# Side-chain recognition between a nanobody and an archaeal DUF167 protein

Target, an archaeal DUF167 domain-containing protein: MDIADYIIDDKVRIKVIPNSSRTELVDDNRLKLYLKAVPEKNKANMQIITFFKKKFNRKVLIKSGLKSREKVLLVIPQSKSI

Starting binder, a nanobody (VHH): QVQLQESGGGLVQPGGSLRLSCAASGRTFGITAMSWFRQAPGKEREFVATAYVEIDLTFYADSVQGRFTVSRDNAKNTVYLQMNSLKPEDTAVYYCAILDEGVPSGAFDYWGQGTQVTVSS

Folding the sequences together gives this model.
């Protein structure tokens, strides 16, 4: 998957599917991020941030949907301007 | 519109500490996160840290992890950056920025004027 194809205006829109056996990003009519079970609140949000850094080497912040499965991520430019 | 004012910068020796503040005024409801960036002379502005307003979530650049702590006072719409174990490489103008969920932009929505931090013997 080339994540650049899903970045529109520096944003990525995802739906979070929690309680999965593995963490993976799948395009199934829309971009879905499967996450493992999370024992603490806010761990899901940190798993998303960590996943994008590890998988795509991209820093992201959650622009909207902190408490929702429907999230908009803001992609922070790596080492260029902001 | 939101206005941001940074303060607390100054000159400090290597290994020293500083605490920066950034107060937001004006239309402040809808702020999702308050963040710190820095820019050294001749370099690009780089991300430092973020604190979210409504949840207890913070996020740091790798270069400052373990040395800097970001915190917030939501009643005052203020974010702080506690900088410990400062190195000459931390010398920069430090900027506060906010992420507002109601503003349709592709980047951070509002920025402060900056405060100078100089780490030198």
């Amino acid at each position: 998957m080339d994540i650049a194809d899903y970045i529109i205006d520096d944003k990525v829109r995802i739906k979070v599917i929690p309680n999965s056996s593995r963490t993976e990003l799948v395009d199934d009519n829309r971009l879905k991020l499967y996450l493992k079970a999370v024992p603490e609140k806010n761990k899901a949000n940190m798993q998303i941030i960590t996943f994008f850094k590890k998988k795509f080497n991209r820093k992201v912040l959650i622009k909207s949907g902190l408490k929702s499965r429907e999230k908009v991520l803001l992609v922070i430019p790596q080492s260029k301007s902001i | 519109q939101v206005q941001l004012q940074e303060s607390g910068g100054g000159l400090v020796q290597p290994g020293g500490s500083l605490r920066l503040s950034c107060a937001a005024s004006g239309r402040t409801f809808g702020i999702t996160a308050m963040s710190w960036f820095r820019q050294a002379p001749g370099k690009e502005r780089e991300f430092v840290a973020t604190a979210y307003v409504e949840i207890d979530l913070t996020f740091y650049a790798d270069s400052v992890q373990g040395r800097f702590t970001v915190s917030r006072d939501n009643a005052k719409n203020t974010v702080y950056l506690q900088m410990n174990s400062l190195k000459p490489e931390d010398t920069a103008v430090y900027y506060c920025a906010i992420l507002d969920e109601g503003v349709p932009s592709g980047a951070f929505d509002y920025w402060g004027q900056g405060t100078q931090v100089t780490v030198s013997s």

Residues are numbered sequentially along each chain, without an antibody numbering scheme. The site on the target included strands bearing Lys11, Arg13, Lys59 to Ser64 and Leu74, and a helical stretch with Asn42, Asn45, Met46 and Ile49. Loops contributed Asp9, Asp10, Gly65, Leu66, Ile76 and Pro77. All structures and binding outcomes here are computed predictions, with no experimental measurements behind them.

1. The first trial made two substitutions in the binder's CDR3, Ala107 to Arg and Phe108 to Trp. Ala107 had grazed the target's Leu74, while Phe108 had rested against Leu61 and Leu74. Introduced together, they were predicted to improve binding, and the variant became the current lead. Arg107 formed salt bridges with the target's Asp9 and Asp10, made a backbone hydrogen bond to Lys63 and lay against Leu74, although it approached the like charge of Lys11. Trp108 kept the leucine contacts. Charge pairing and a broader ring could both have helped, and this trial did not separate them.

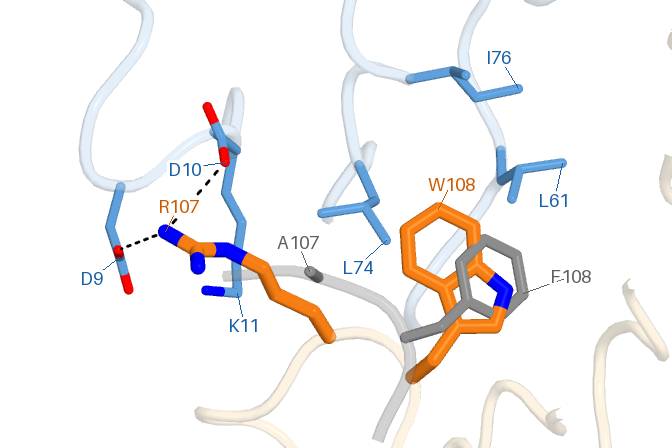
Ala107 to Arg and Phe108 to Trp, with old side chains in gray, new ones in orange, and target residues including Asp9, Asp10, Leu61 and Leu74 in blue. In every panel, a dashed line is a polar contact in that particular model; the description keeps to bonds found in a majority of the models.

2. Ile55 of CDR2, which touched the target's Asn42, was changed to Val. For this variant, predicted affinity stayed level, and the current lead was retained. Valine still reached Asn42, suggesting that the extra carbon of isoleucine contributed little in this setting.

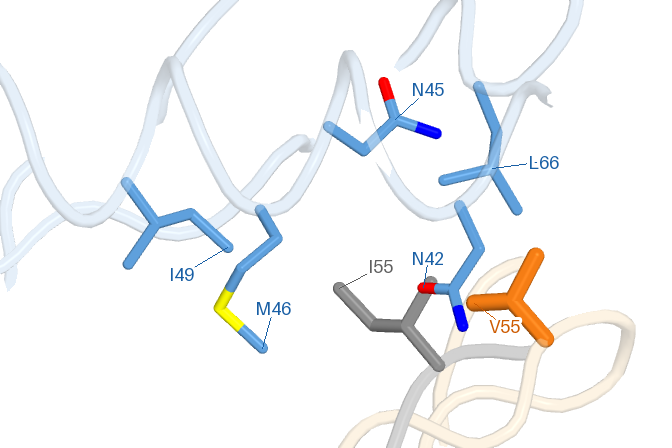
Ile55 to Val, with the target's Asn42, Asn45 and Met46.

3. Tyr52 of CDR2, which lay against the target's Leu61, was changed to Met. The computed result was a probable gain in affinity, and this variant became the current lead. Met52 contacted both Leu61 and Ile62. The binder's Thr32 gained hydrogen bonds to the backbone of Ile62 and Lys63, and its Ile55 reached Asn45, while a salt bridge from the binder's Asp62 to the target's Lys59 was lost. A flexible nonpolar chain may have let the loops settle against the strand better than a rigid ring did.

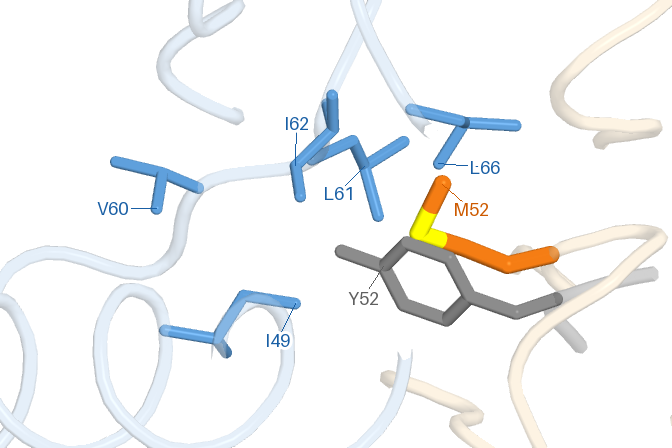
Tyr52 to Met, with the target's Leu61, Ile62 and Leu66.

4. Phe59 of CDR2, which spanned the target's Ile49, Lys59, Leu61 and Ile76, was changed to Ile. The substitution was expected to lower affinity and was set aside. Ile59 kept the other contacts but fell short of Ile49, and the return of the salt bridge between the binder's Asp62 and the target's Lys59 did not compensate. The aromatic ring probably served to bridge helix and strand.

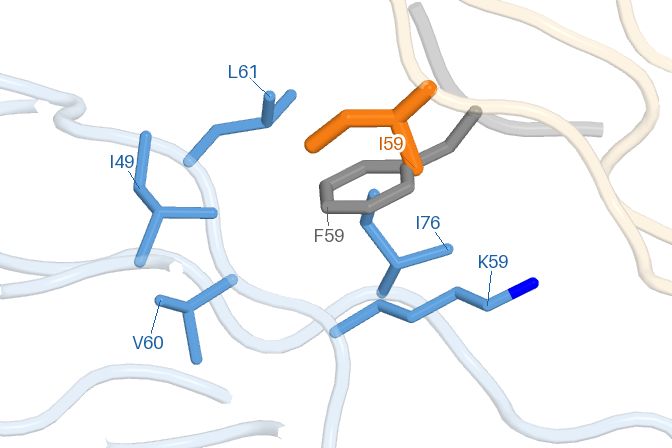
Phe59 to Ile, with the target's Ile49, Lys59, Leu61 and Ile76.

5. Trp108 of CDR3, seated against the target's Leu61 and Leu74, was changed to Met. Afterwards the modelled binder held the target far more loosely than the current lead did, and tryptophan was kept. Met108 only brushed Leu74. The binder's Arg107 also lost touch with that leucine, and its Glu101 lost a hydrogen bond to the Gly65 backbone. A slender chain apparently could not replace a broad ring on this nonpolar surface.

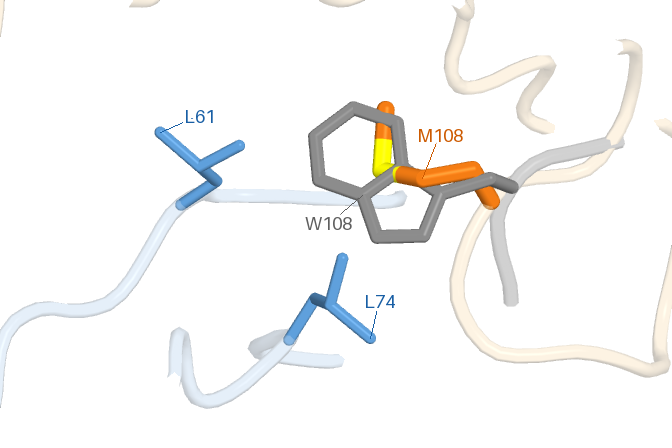
Trp108 to Met, with the target's Leu61 and Leu74.

6. This trial combined Ile55 to His with Phe59 to Ile in CDR2. Ile55 had contacted the target's Asn45, Met46 and Leu66, and Phe59 had covered Ile49, Lys59, Leu61 and Ile76. The pair was a predicted setback for binding and was not adopted. His55 touched only Asn42, and Ile59 again missed Ile49. Because Ile59 had been unfavorable alone, the effect of histidine remained uncertain.

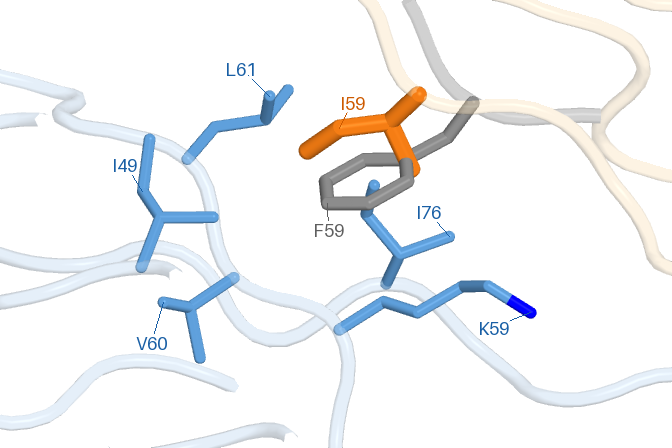
The Phe59 to Ile substitution of this pair, with the target's Ile49, Lys59, Leu61 and Ile76.

7. Pro104 of CDR3, in slight contact with the target's Lys11, Arg13 and Lys63, was changed to Asn. Computed affinity remained about the same, so the current lead stood. Asn104 hydrogen-bonded to Arg13, but the binder's Thr32 and Glu101 lost their bonds to the backbone of Ile62 and Gly65, and Arg107 left Leu74. The new bond may have been offset by these losses, perhaps because the loop no longer had proline's restraint.

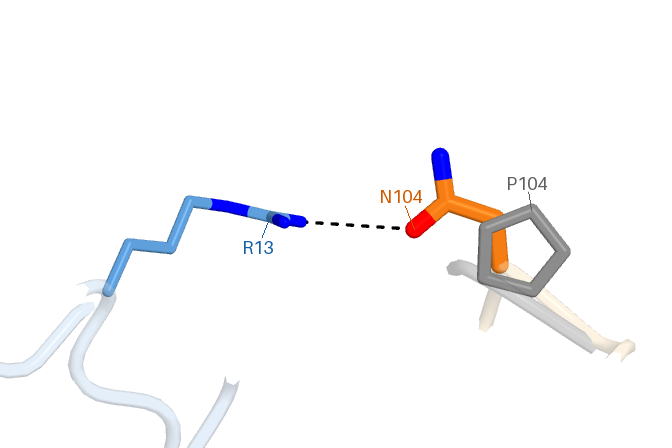
Pro104 to Asn, with the target's Arg13.

8. Arg107 of CDR3, which lay against the target's Asp9, Asp10 and Leu74 and formed a salt bridge with Asp10, was changed to Met. The prediction was a probable loss of affinity, and arginine stayed. Met107 retained only an uncharged contact with Asp10. This suggested that arginine contributed in its own right, most likely by offering a positive charge to the acidic loop.

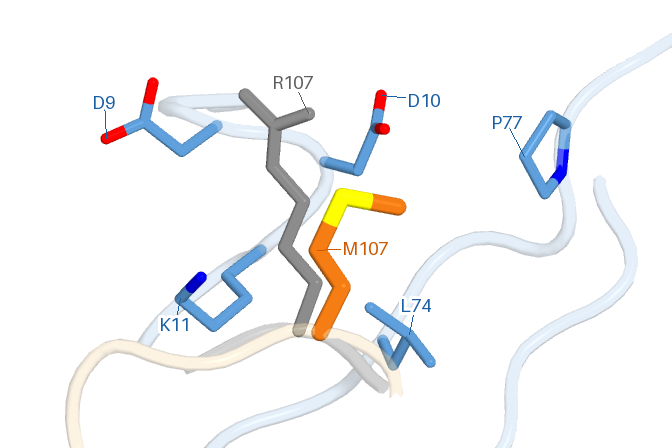
Arg107 to Met, with the target's Asp9, Asp10, Lys11 and Leu74.

9. Asp100 of CDR3, which made a backbone hydrogen bond to the target's Lys63, was changed to Gly. This substitution was expected to weaken binding and was dropped. Gly100 preserved the bond, but the binder's Val103 lost its own backbone bond to Lys63. Glycine may have loosened the loop that held these groups in place, and it also removed a negative charge near the lysine.

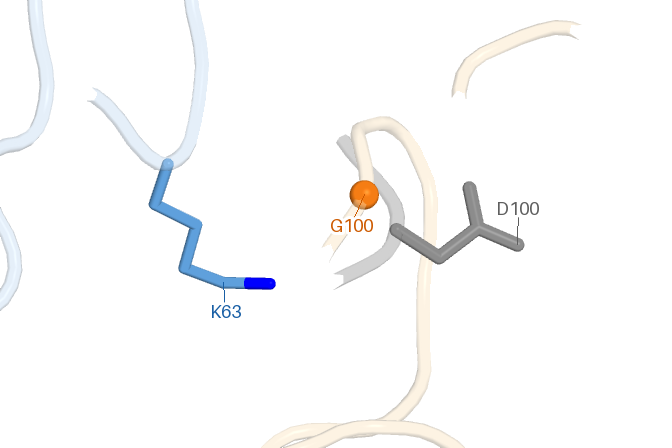
Asp100 to Gly, with the target's Lys63.

10. Val103 of CDR3, also bonded through its backbone to the target's Lys63, was changed to Arg. The resulting binder was predicted to hold the target more tightly and became the current lead. Arg103 kept the same bond and gained no new partner, while the binder's Arg107 came close to Lys11 and lost some contact with Asp10. These contacts did not explain the gain.

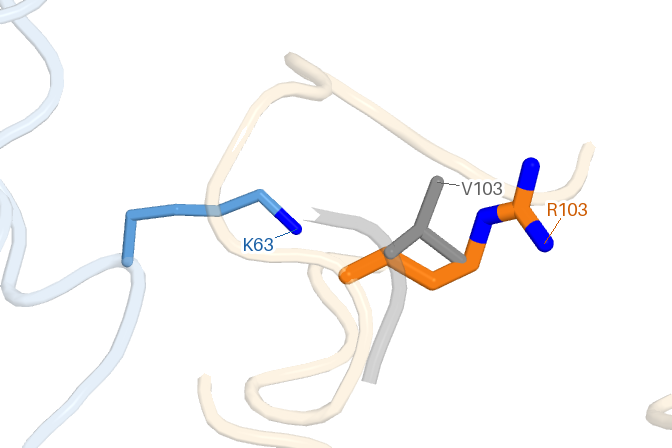
Val103 to Arg, with the target's Lys63.

11. Pro104 to Asn was tested again, now beside Arg103. The proline had lightly touched the target's Lys11, Arg13, Lys63, Ser64 and Val72. Introduced into this binder, the substitution was a computed setback and was not kept. Asn104 merely grazed Lys11 and Arg13, without the earlier hydrogen bond. The backbone bond to Lys11 shifted from the binder's Ser105 to Gly106, Glu101 lost its bond to Gly65, and Arg107 lost its salt bridge with Asp9. Removing proline seemed to disturb the loop in both trials, this time without a bond to Arg13 in return.

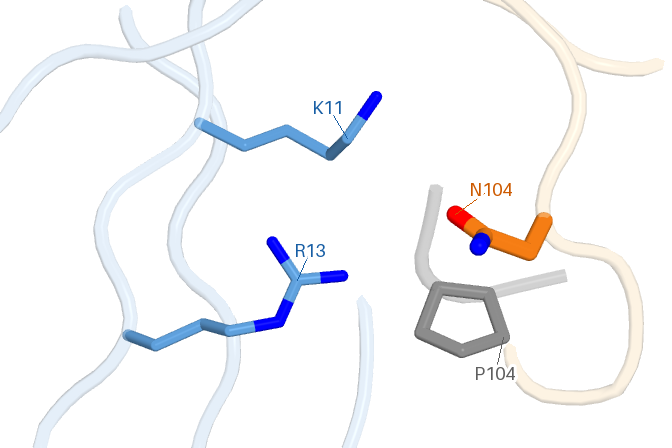
Pro104 to Asn, with the old binder laid onto the new pose and the target's Lys11 and Arg13 drawn.

12. Ile55 to His and Phe59 to Ile were paired on the current lead. Ile55 had rested against the target's Asn45 and Met46, and Phe59 against Ile49, Lys59, Leu61 and Ile76. Predicted affinity fell, and neither substitution was carried forward. As before, His55 touched Asn42 instead, Ile59 lost Ile49, and the binder's Asp62 paired with the target's Lys59. Reduced nonpolar contact with the helix was a plausible cause.

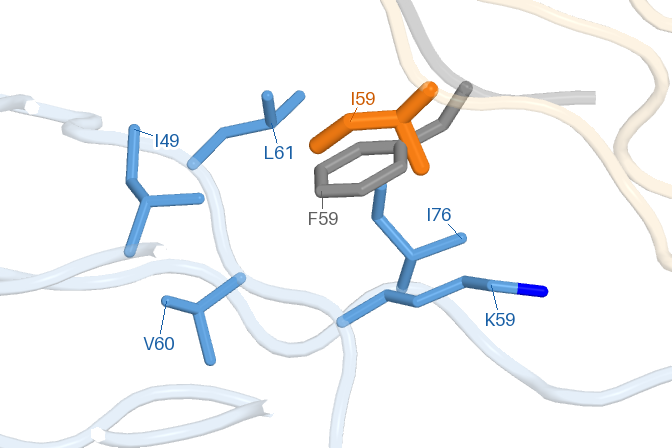
Phe59 to Ile from the paired substitutions, with the target's Ile49, Lys59, Leu61 and Ile76.

13. Thr50 of CDR2, which sat against the target's Leu61, was changed to Ala. The calculation pointed to a large loss of affinity, and threonine was retained. Ala50 scarcely reached Leu61, although the binder's Trp108 picked up contact with it and Arg107 gained a hydrogen bond to the Asp9 backbone. Shortening the side chain probably left a poorly filled space in the middle of the interface.

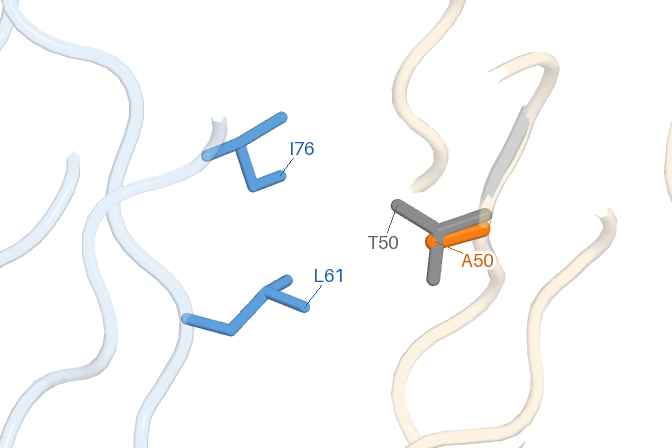
Thr50 to Ala, with the target's Leu61 and Ile76.

14. Ala33 of CDR1, at the edge of contact with the target's Leu61, was changed to Tyr. The substitution was expected to lower affinity sharply and was discarded. No reliable bound arrangement emerged, so new contacts could not be assigned. One possibility was that the space beside Leu61 was too small for an aromatic ring.

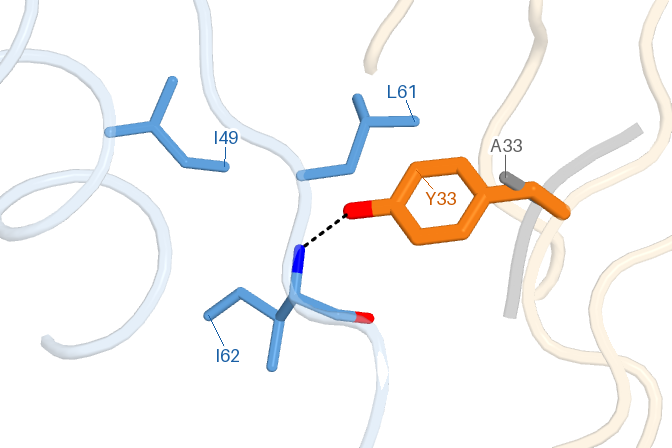
Ala33 to Tyr, with the target's Ile49, Leu61 and Ile62.

15. Trp108 to Met was revisited in the current lead, where the tryptophan lay against the target's Leu74 and Pro77. After the substitution, the binder was predicted to hold on far more loosely, so Trp108 remained. Methionine again made only marginal contact with Leu74, and the binder's Arg107 lost its salt bridge with Asp9. The ring probably both covered the nonpolar surface and helped position its neighbor.

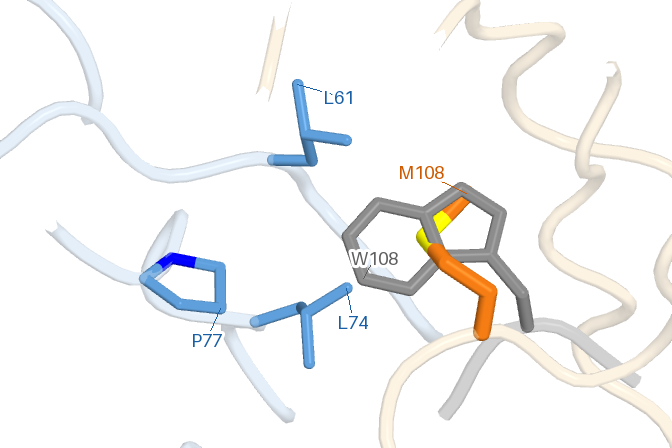
Trp108 to Met, with the target's Leu61, Leu74 and Pro77.

16. Met52 of CDR2, in contact with the target's Leu61 and Ile62, was changed to Leu. This was a predicted setback for binding, and methionine was kept. Leu52 touched Leu61 but not Ile62, while the binder's Trp108 gained contact with Ile76. Tyrosine had also missed Ile62 in the third trial, suggesting that methionine's unbranched reach mattered more than nonpolar bulk.

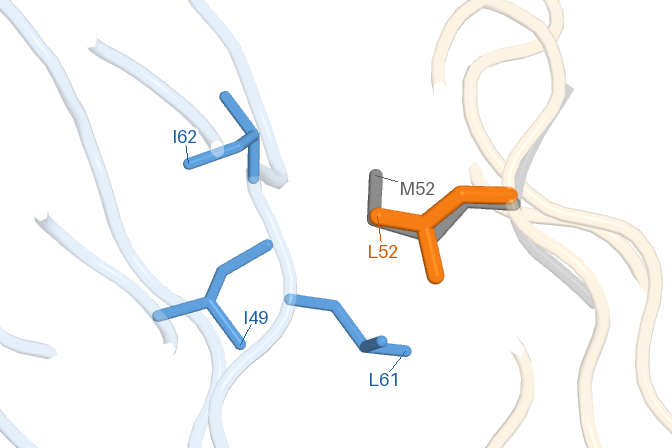
Met52 to Leu, with the target's Ile49, Leu61 and Ile62.

The best design was that of trial 10, carrying Tyr52 to Met, Val103 to Arg, Ala107 to Arg and Phe108 to Trp. Its predicted binding was far better than that of the starting nanobody, and its interface was modelled with moderate confidence.

Final binder: QVQLQESGGGLVQPGGSLRLSCAASGRTFGITAMSWFRQAPGKEREFVATAMVEIDLTFYADSVQGRFTVSRDNAKNTVYLQMNSLKPEDTAVYYCAILDEGRPSGRWDYWGQGTQVTVSS

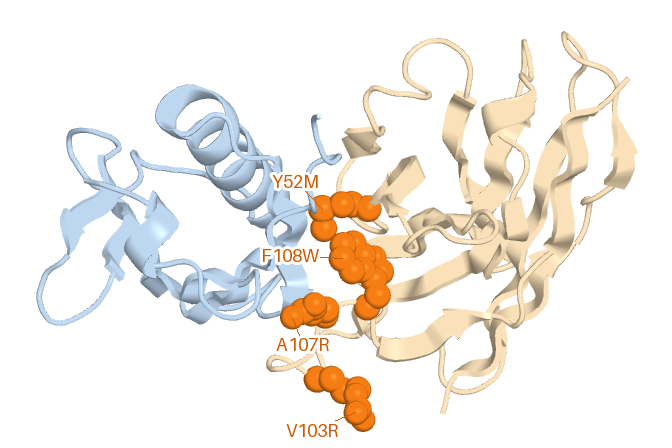
The final complex, with the target in pale blue, the binder in pale orange and the side chains that differ from the start as orange spheres.

The predictions favored close coverage of the target's nonpolar surface around Leu61 and Leu74. On the binder, this meant threonine at 50 against Leu61, flexible methionine at 52 reaching Ile62, aromatic phenylalanine at 59 extending to Ile49, and broad tryptophan at 108 over Leu74 and Pro77. Position 55 accepted isoleucine or, in the one setting tested, valine.

Around this surface, the models favored a positive side chain at binder position 107 facing the target's Asp9 and Asp10. They also favored a CDR3 that retained Asp100 and Pro104 and engaged the target's Lys63 through backbone hydrogen bonds and a salt bridge from Asp109. Arginine was preferred to valine at 103, for reasons that remained unclear. The predictions argued against smaller side chains at 50, 59 and 108, leucine at 52, a bulky ring at 33, glycine at 100 and loss of the charge at 107.